A binder for this site on the DUF6314 domain-containing protein from Rhodobacterales faces a mixed chemical problem. The surface is mostly beta strand, with methionines, isoleucines and aromatic rings lying among charged side chains. Covering the greasy parts is generally favorable, but any polar group cut off from water along the way needs a new partner.

The target sequence: MSKARQLGDFEGSWTLSRRIMPRRGAGAVFEGTAIWSRAHGGLRYVEKGLMQIDGQAGMQAERRYFWSGELSVFFEDGRFFHNVPPHGGETEHWCDPDTYKGIYDFTRWPQFEVTWQVTGPKKDYLSKTLYTRA

The starting design, a 72-residue minibinder: GTKTYIIRFSRDGDEGRLIIIRHDDDDDDVEVEELEVPGRAFRSGTITITAPADATSIEDVLEILNLFAPFF

Predicted starting complex, target first:
Amino acid sequence: MSKARQLGDFEGSWTLSRRIMPRRGAGAVFEGTAIWSRAHGGLRYVEKGLMQIDGQAGMQAERRYFWSGELSVFFEDGRFFHNVPPHGGETEHWCDPDTYKGIYDFTRWPQFEVTWQVTGPKKDYLSKTLYTRA
Amino acid sequence: GTKTYIIRFSRDGDEGRLIIIRHDDDDDDVEVEELEVPGRAFRSGTITITAPADATSIEDVLEILNLFAPFF
């Protein structure tokens, strides 16, 4: 059982490395930077990096979330995404018709890993992301 | 040059909309495309993709969104 994480533990710049493994079709990797920065009521999360789908040219991609002091994660419009379990473990997100089952692993802190299993009529993939302090 | 795709996911009542704003970084040309994704509650959000203008199609962008965007 890892030490309980607090919001401030994430603040700053991180290198991220993500592998995406669909059940069918080409896999992908995403290499980049994630930044948690001070914002009103929590931390703003921004990740930027190069998405490389096997056999194709890479494309730069960026996405954004907001993290609250209770370790809840929100989309930019304020709608709830998921909770981060403070000791690590399972979490979930429902985006009808797709199910997102997540796992946070803090056992090697400050390095940590996030896994998402995504299942739905048009989505069936596993995503693993490793975060390392920049 | 490059093109920047700003993909906005928005909600109009119970219908989701995918708005794709394409900007060619070499000039001021801006194109807007709107795709409906009916029958779903959506979350609003933005994904920005920057790619080589002569080597990237809209279909390549949509493939990335399927693996990158947890809100459609």

Nothing here is measured; structures and outcomes alike are computed predictions. Each step applies script-chosen mutations to the baseline, meaning the best design so far.

## Step 1: P70G

Q: Does P70G leave the target bound more firmly than the baseline does?

A: No, less firmly, according to the prediction. In the binder's last loop, P70 rests against target Y65, F75, F81 and Y100, and its backbone hydrogen-bonds to H93. The glycine variant cannot be placed reliably. Glycine removes the ring and loosens the backbone, and either could explain the loss. P70 stays.

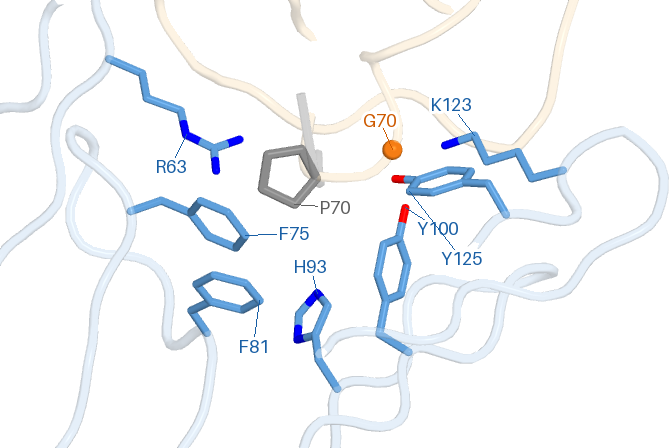
P70G, with the old side chain in gray, the new residue in orange and target residues including F75, F81 and Y100 in blue. Only one of the repeated predictions is pictured each time, with dashes for its possible hydrogen bonds; the discussion ignores those that don't recur across predictions.

## Step 2: F72Y

Q: Does F72Y make this a better or a worse binder?

A: A better one, as modelled. The binder's last residue bonds to target K123 through its backbone with either ring. A few contacts disappear elsewhere, including a hydrogen bond from binder S44 to target D77, so the contacts don't explain the gain. F72Y joins the baseline.

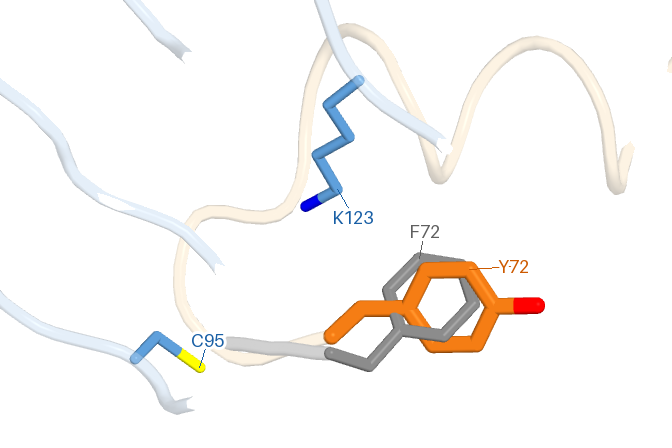
F72Y beside target C95 and K123.

## Step 3: R43P and I64L

Q: Do R43P and I64L reduce affinity for the target?

A: No, they raise the predicted affinity. At binder loop position 43, proline keeps arginine's contact with target F75 and R79 but gives up a hydrogen bond to the W94 backbone. It may help by stiffening the loop and removing a positive charge near R79. In the binder's helix, L64 still meets target M51 and M59 and now reaches A61. Both mutations carry forward, with neither tested alone.

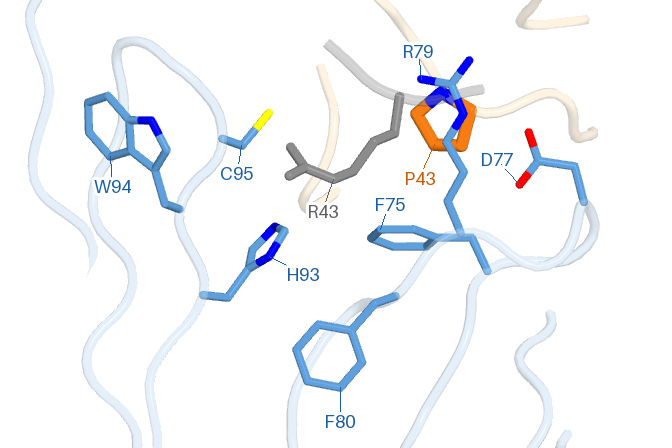
R43P with target residues including F75, R79 and W94.

## Step 4: R8E, T48E and L67F

Q: Could R8E, T48E and L67F boost the binder's hold on the target?

A: Yes, binding is predicted to strengthen. Binder position 8, on the first strand, has no lasting target contact before or after. On the fourth strand, E48 keeps threonine's backbone pairing with target E62, despite bringing like charges together. In the helix, F67 lays a larger side chain against the same target I20, I53 and Y125.

Elsewhere, binder R40 gains a salt bridge to target D98, while binder P70 loses touch with target Y65. The credit can't be divided, and all three mutations are kept.

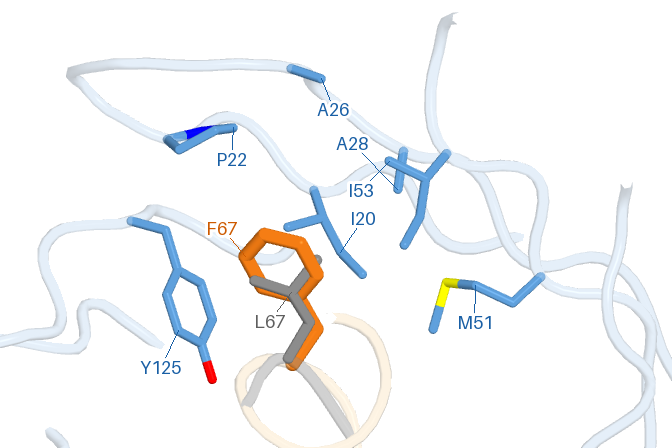
L67F among target residues including I20, I53 and Y125.

## Step 5: A41N

Q: Does A41N raise, lower or preserve binding?

A: It raises predicted binding. The binder's loop alanine only grazes target R79, whereas asparagine hydrogen-bonds to it through both backbone and side chain. An amide oxygen is a natural acceptor for arginine, which plausibly explains the gain. Binder E48 also picks up a salt bridge to target R64. A41N enters the baseline.

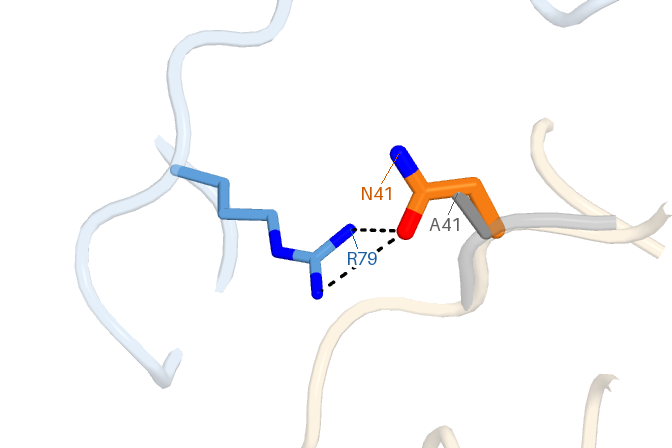
A41N next to target R79.

## Step 6: S44K, I47E and F71I

Q: How do S44K, I47E and F71I affect recognition of the target?

A: Predicted recognition suffers badly. In the baseline, binder loop residues S44 and F71 touch target D77 and F75 respectively, and strand residue I47 brushes target E62, R63 and R64. The variant yields no trustworthy arrangement to compare. A new charge on the strand or the lost ring could be responsible. The set is dropped.

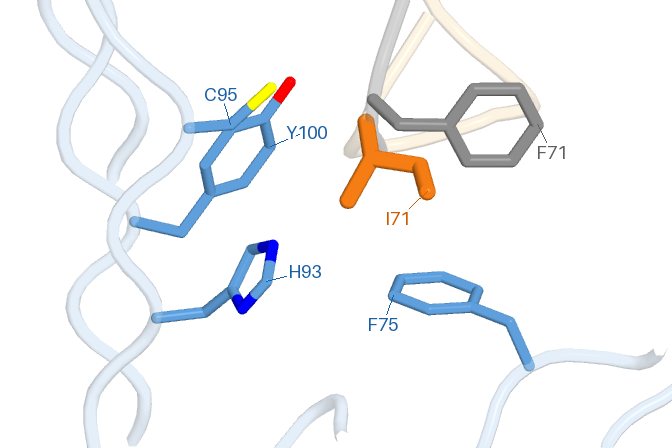
F71I with target F75, H93, C95 and Y100.

## Step 7: S44K

Q: Does S44K alone leave the target bound more firmly?

A: No, about as firmly in the prediction. Like serine, lysine lies against target D77 and bonds to it through the backbone, and the opposite charges form no salt bridge. This points to I47E, F71I or the combination as the trouble in step 6. The baseline keeps S44.

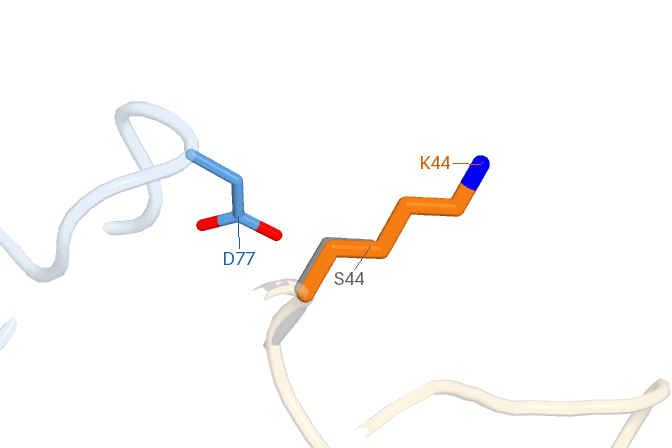
S44K beside target D77.

## Step 8: F42D

Q: Is the binder better or worse with F42D?

A: It is predicted to be far worse. This binder loop position keeps its backbone bond to target R79, but binder T46 loses its hydrogen bonds to target R64, and binder P70 its bond to target Y100. The phenyl ring may support the loop's shape in a way that a small, charged aspartate cannot. F42 stays.

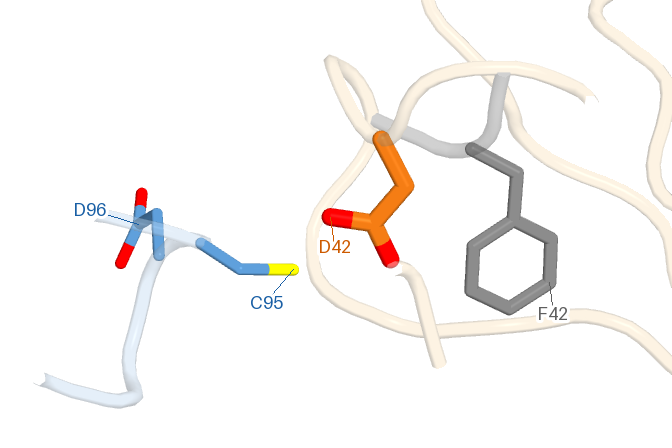
F42D near target C95 and D96.

## Step 9: R11T, F42H and F68S

Q: Do R11T, F42H and F68S reduce affinity?

A: Yes, computed affinity falls sharply. F68, in the binder's helix, nestles against target F30, M51, A61, E62 and R63; serine only skims R63 and Y125. On the binder's first strand, T11 removes a like charge near target R79, while loop residue H42 keeps the backbone bond to R79 and adds contact with target C95. The lost F68 packing is a likely cause, but position 42 is sensitive too. None is kept.

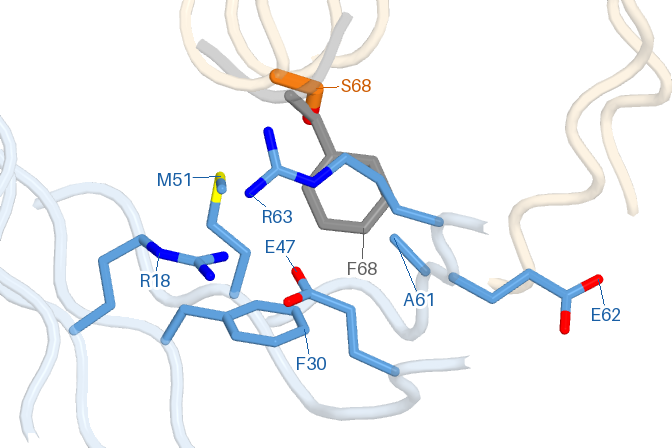
F68S among target residues including F30, M51, A61 and R63.

## Step 10: T50I and D60N

Q: Could T50I and D60N boost binding?

A: No, it is expected to stay about level. Binder I50 keeps the strand's backbone pairing with target Q60 and now leans on that residue too. In the helix, N60 retains contact with target Q56 and M59 and adds a hydrogen bond to Q56. Such additions may barely repay the cost of displacing water. The baseline is unchanged.

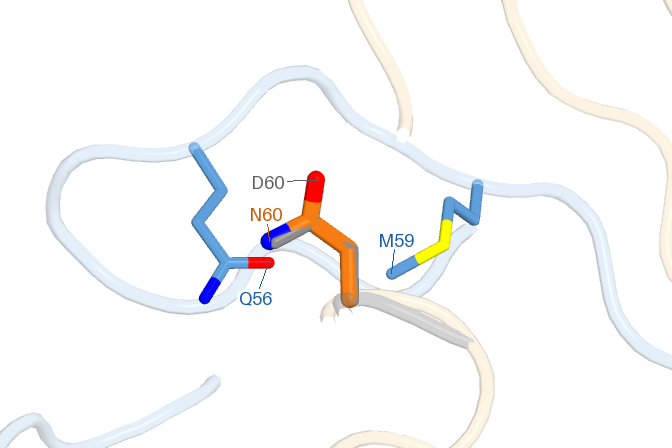
D60N with target Q56 and M59.

## Step 11: P43Y

Q: Is binding raised, lowered or preserved by P43Y?

A: Greatly lowered, in the prediction. Tyrosine keeps proline's contacts with target F75 and R79, reaches H93 and bonds to the W94 backbone. However, binder N41 loses its hydrogen bonds to target R79, and binder T46 its backbone bond to target R64. Proline may be worth more for positioning its neighbors than a larger residue is for its own contacts. P43 stays.

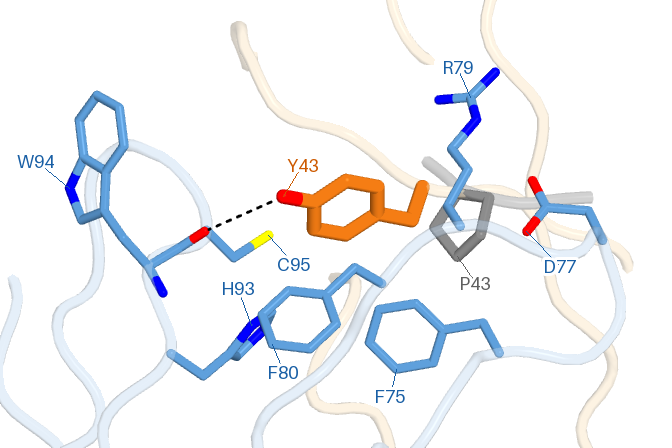
P43Y with target residues including F75, R79, H93 and W94.

## Step 12: F42L and S44D

Q: What do F42L and S44D do to recognition?

A: Modelled recognition suffers severely. Binder F42 and S44 make backbone bonds to target R79 and D77 respectively, but the variant's placement is too uncertain to read. Aspartate may repel D77, and leucine may be a poor substitute for the ring. Both are discarded.

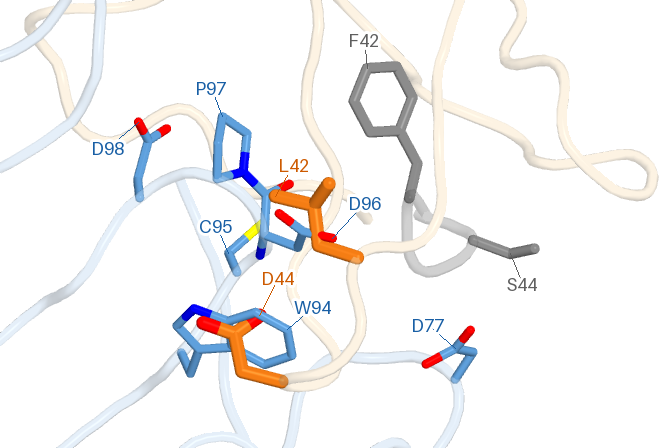
S44D and F42L laid onto the earlier design's pose, with target residues including D77, C95 and D96.

## Step 13: S44Y, F68H and P70I

Q: Is the target held more firmly with S44Y, F68H and P70I?

A: No, the predicted hold is much weaker. Binder Y44 trades target D77 for E76 and the R64 backbone. The more polar H68 keeps much of phenylalanine's packing but loses target M51. I70 still meets target F75, F81 and Y100, yet lacks proline's backbone bonds to H93 and Y100. Any of these could contribute, and the baseline stands.

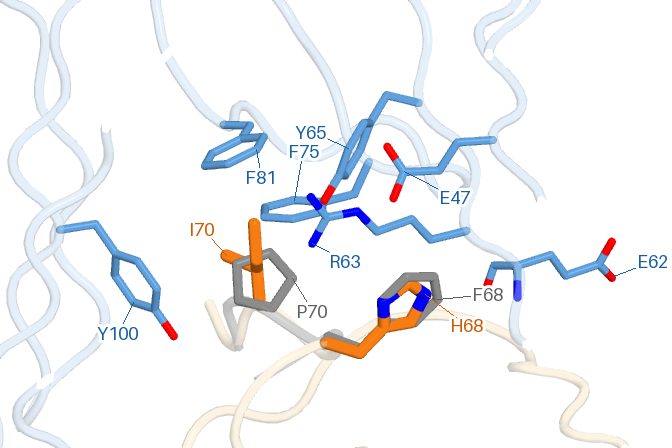
F68H and P70I with target residues including R63, F75, F81 and Y100.

## Step 14: S44R, E48N and Y72W

Q: Do S44R, E48N and Y72W make a better or a worse binder?

A: Neither; predicted binding is comparable. These binder positions keep their backbone bonds to target D77, E62 and K123 respectively. N48 exchanges the salt bridge with target R64 for a hydrogen bond and removes the like charge beside E62, effects that may offset each other. The mutations are not adopted.

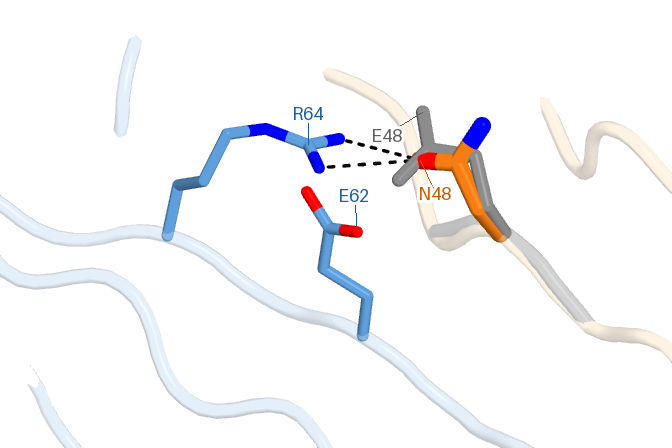
E48N beside target E62 and R64.

## Step 15: E48D, T56M and F68I

Q: Do E48D, T56M and F68I cost the binder affinity?

A: Yes, a great deal, as computed. Binder D48 keeps glutamate's interactions, and loop residue M56 touches target M59 as threonine does. I68 retains target M51 and the backbone bond to R63, but loses the packing against F30, A61, E62 and R63. Although not isolated, this suggests that a branched aliphatic side chain can't replace the flat ring. None carries forward.

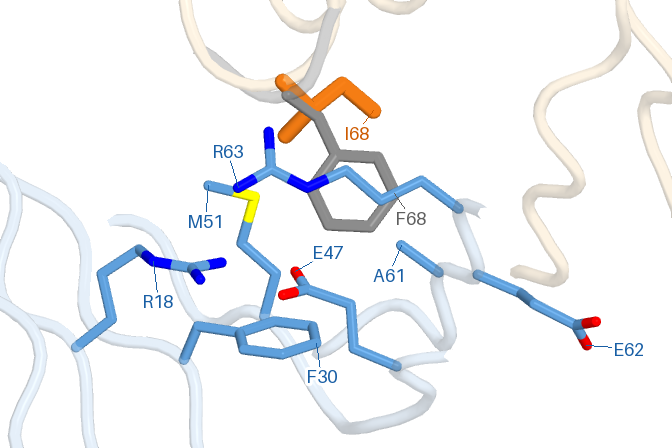
F68I among target residues including F30, M51, A61 and R63.

## Step 16: A69E

Q: Could A69E strengthen the binder's grip?

A: No, predicted binding drops steeply. Just past the binder's helix, A69 makes only glancing contact with target Y100 and K123. Glutamate also brushes target R63 and Y65 but forms no salt bridge. Meanwhile, binder E48 loses its bridge to target R64, and binder F67 its contact with target I53. A bulkier, unpaired charge may unsettle the fit. A69 stays.

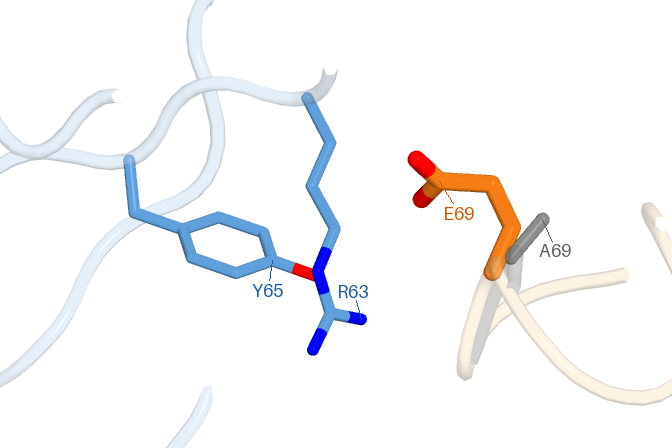
A69E near target R63 and Y65.

## What this target wants

The best design is the baseline set in step 5, carrying R8E, A41N, R43P, T48E, I64L, L67F and F72Y. It is predicted to bind far better than the start, with a confidently modelled interface.

Its sequence: GTKTYIIEFSRDGDEGRLIIIRHDDDDDDVEVEELEVPGRNFPSGTIEITAPADATSIEDVLELLNFFAPFY

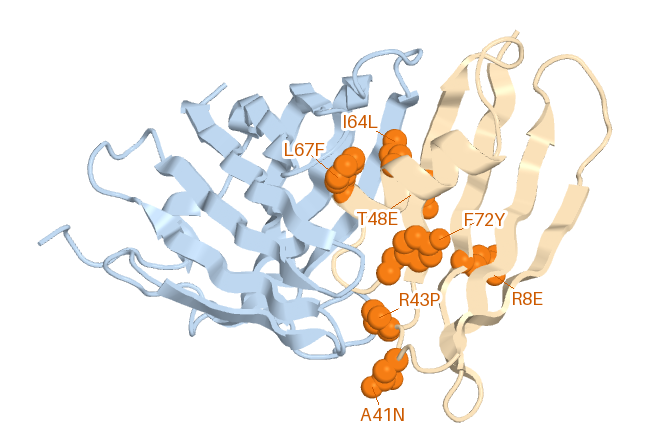
The final complex, with the target in pale blue, the binder in pale orange and side chains that differ from the start as orange spheres.

The predictions favor a binder strand whose backbone, at positions 48 and 50, pairs with target E62 and Q60, alongside a hydrophobic helix face. There, binder L64 covers target M51 and M59, F67 covers target I20, I53 and Y125, and F68 reaches target F30 and M51. Every variant replacing F68 fares far worse, though always with other mutations present. Beyond the helix, the favored binder residues are a small alanine at 69, proline at 70 against the target's aromatic cluster, and tyrosine over phenylalanine at 72.

In the binder loop facing target R79, the predictions favor an amide at 41, phenylalanine at 42 and proline at 43, while 44 tolerates lysine or arginine. They argue against aspartate at 42, tyrosine at 43, glutamate at 69 and glycine at 70, and against assuming that an added contact or a nearby opposite charge will pay off.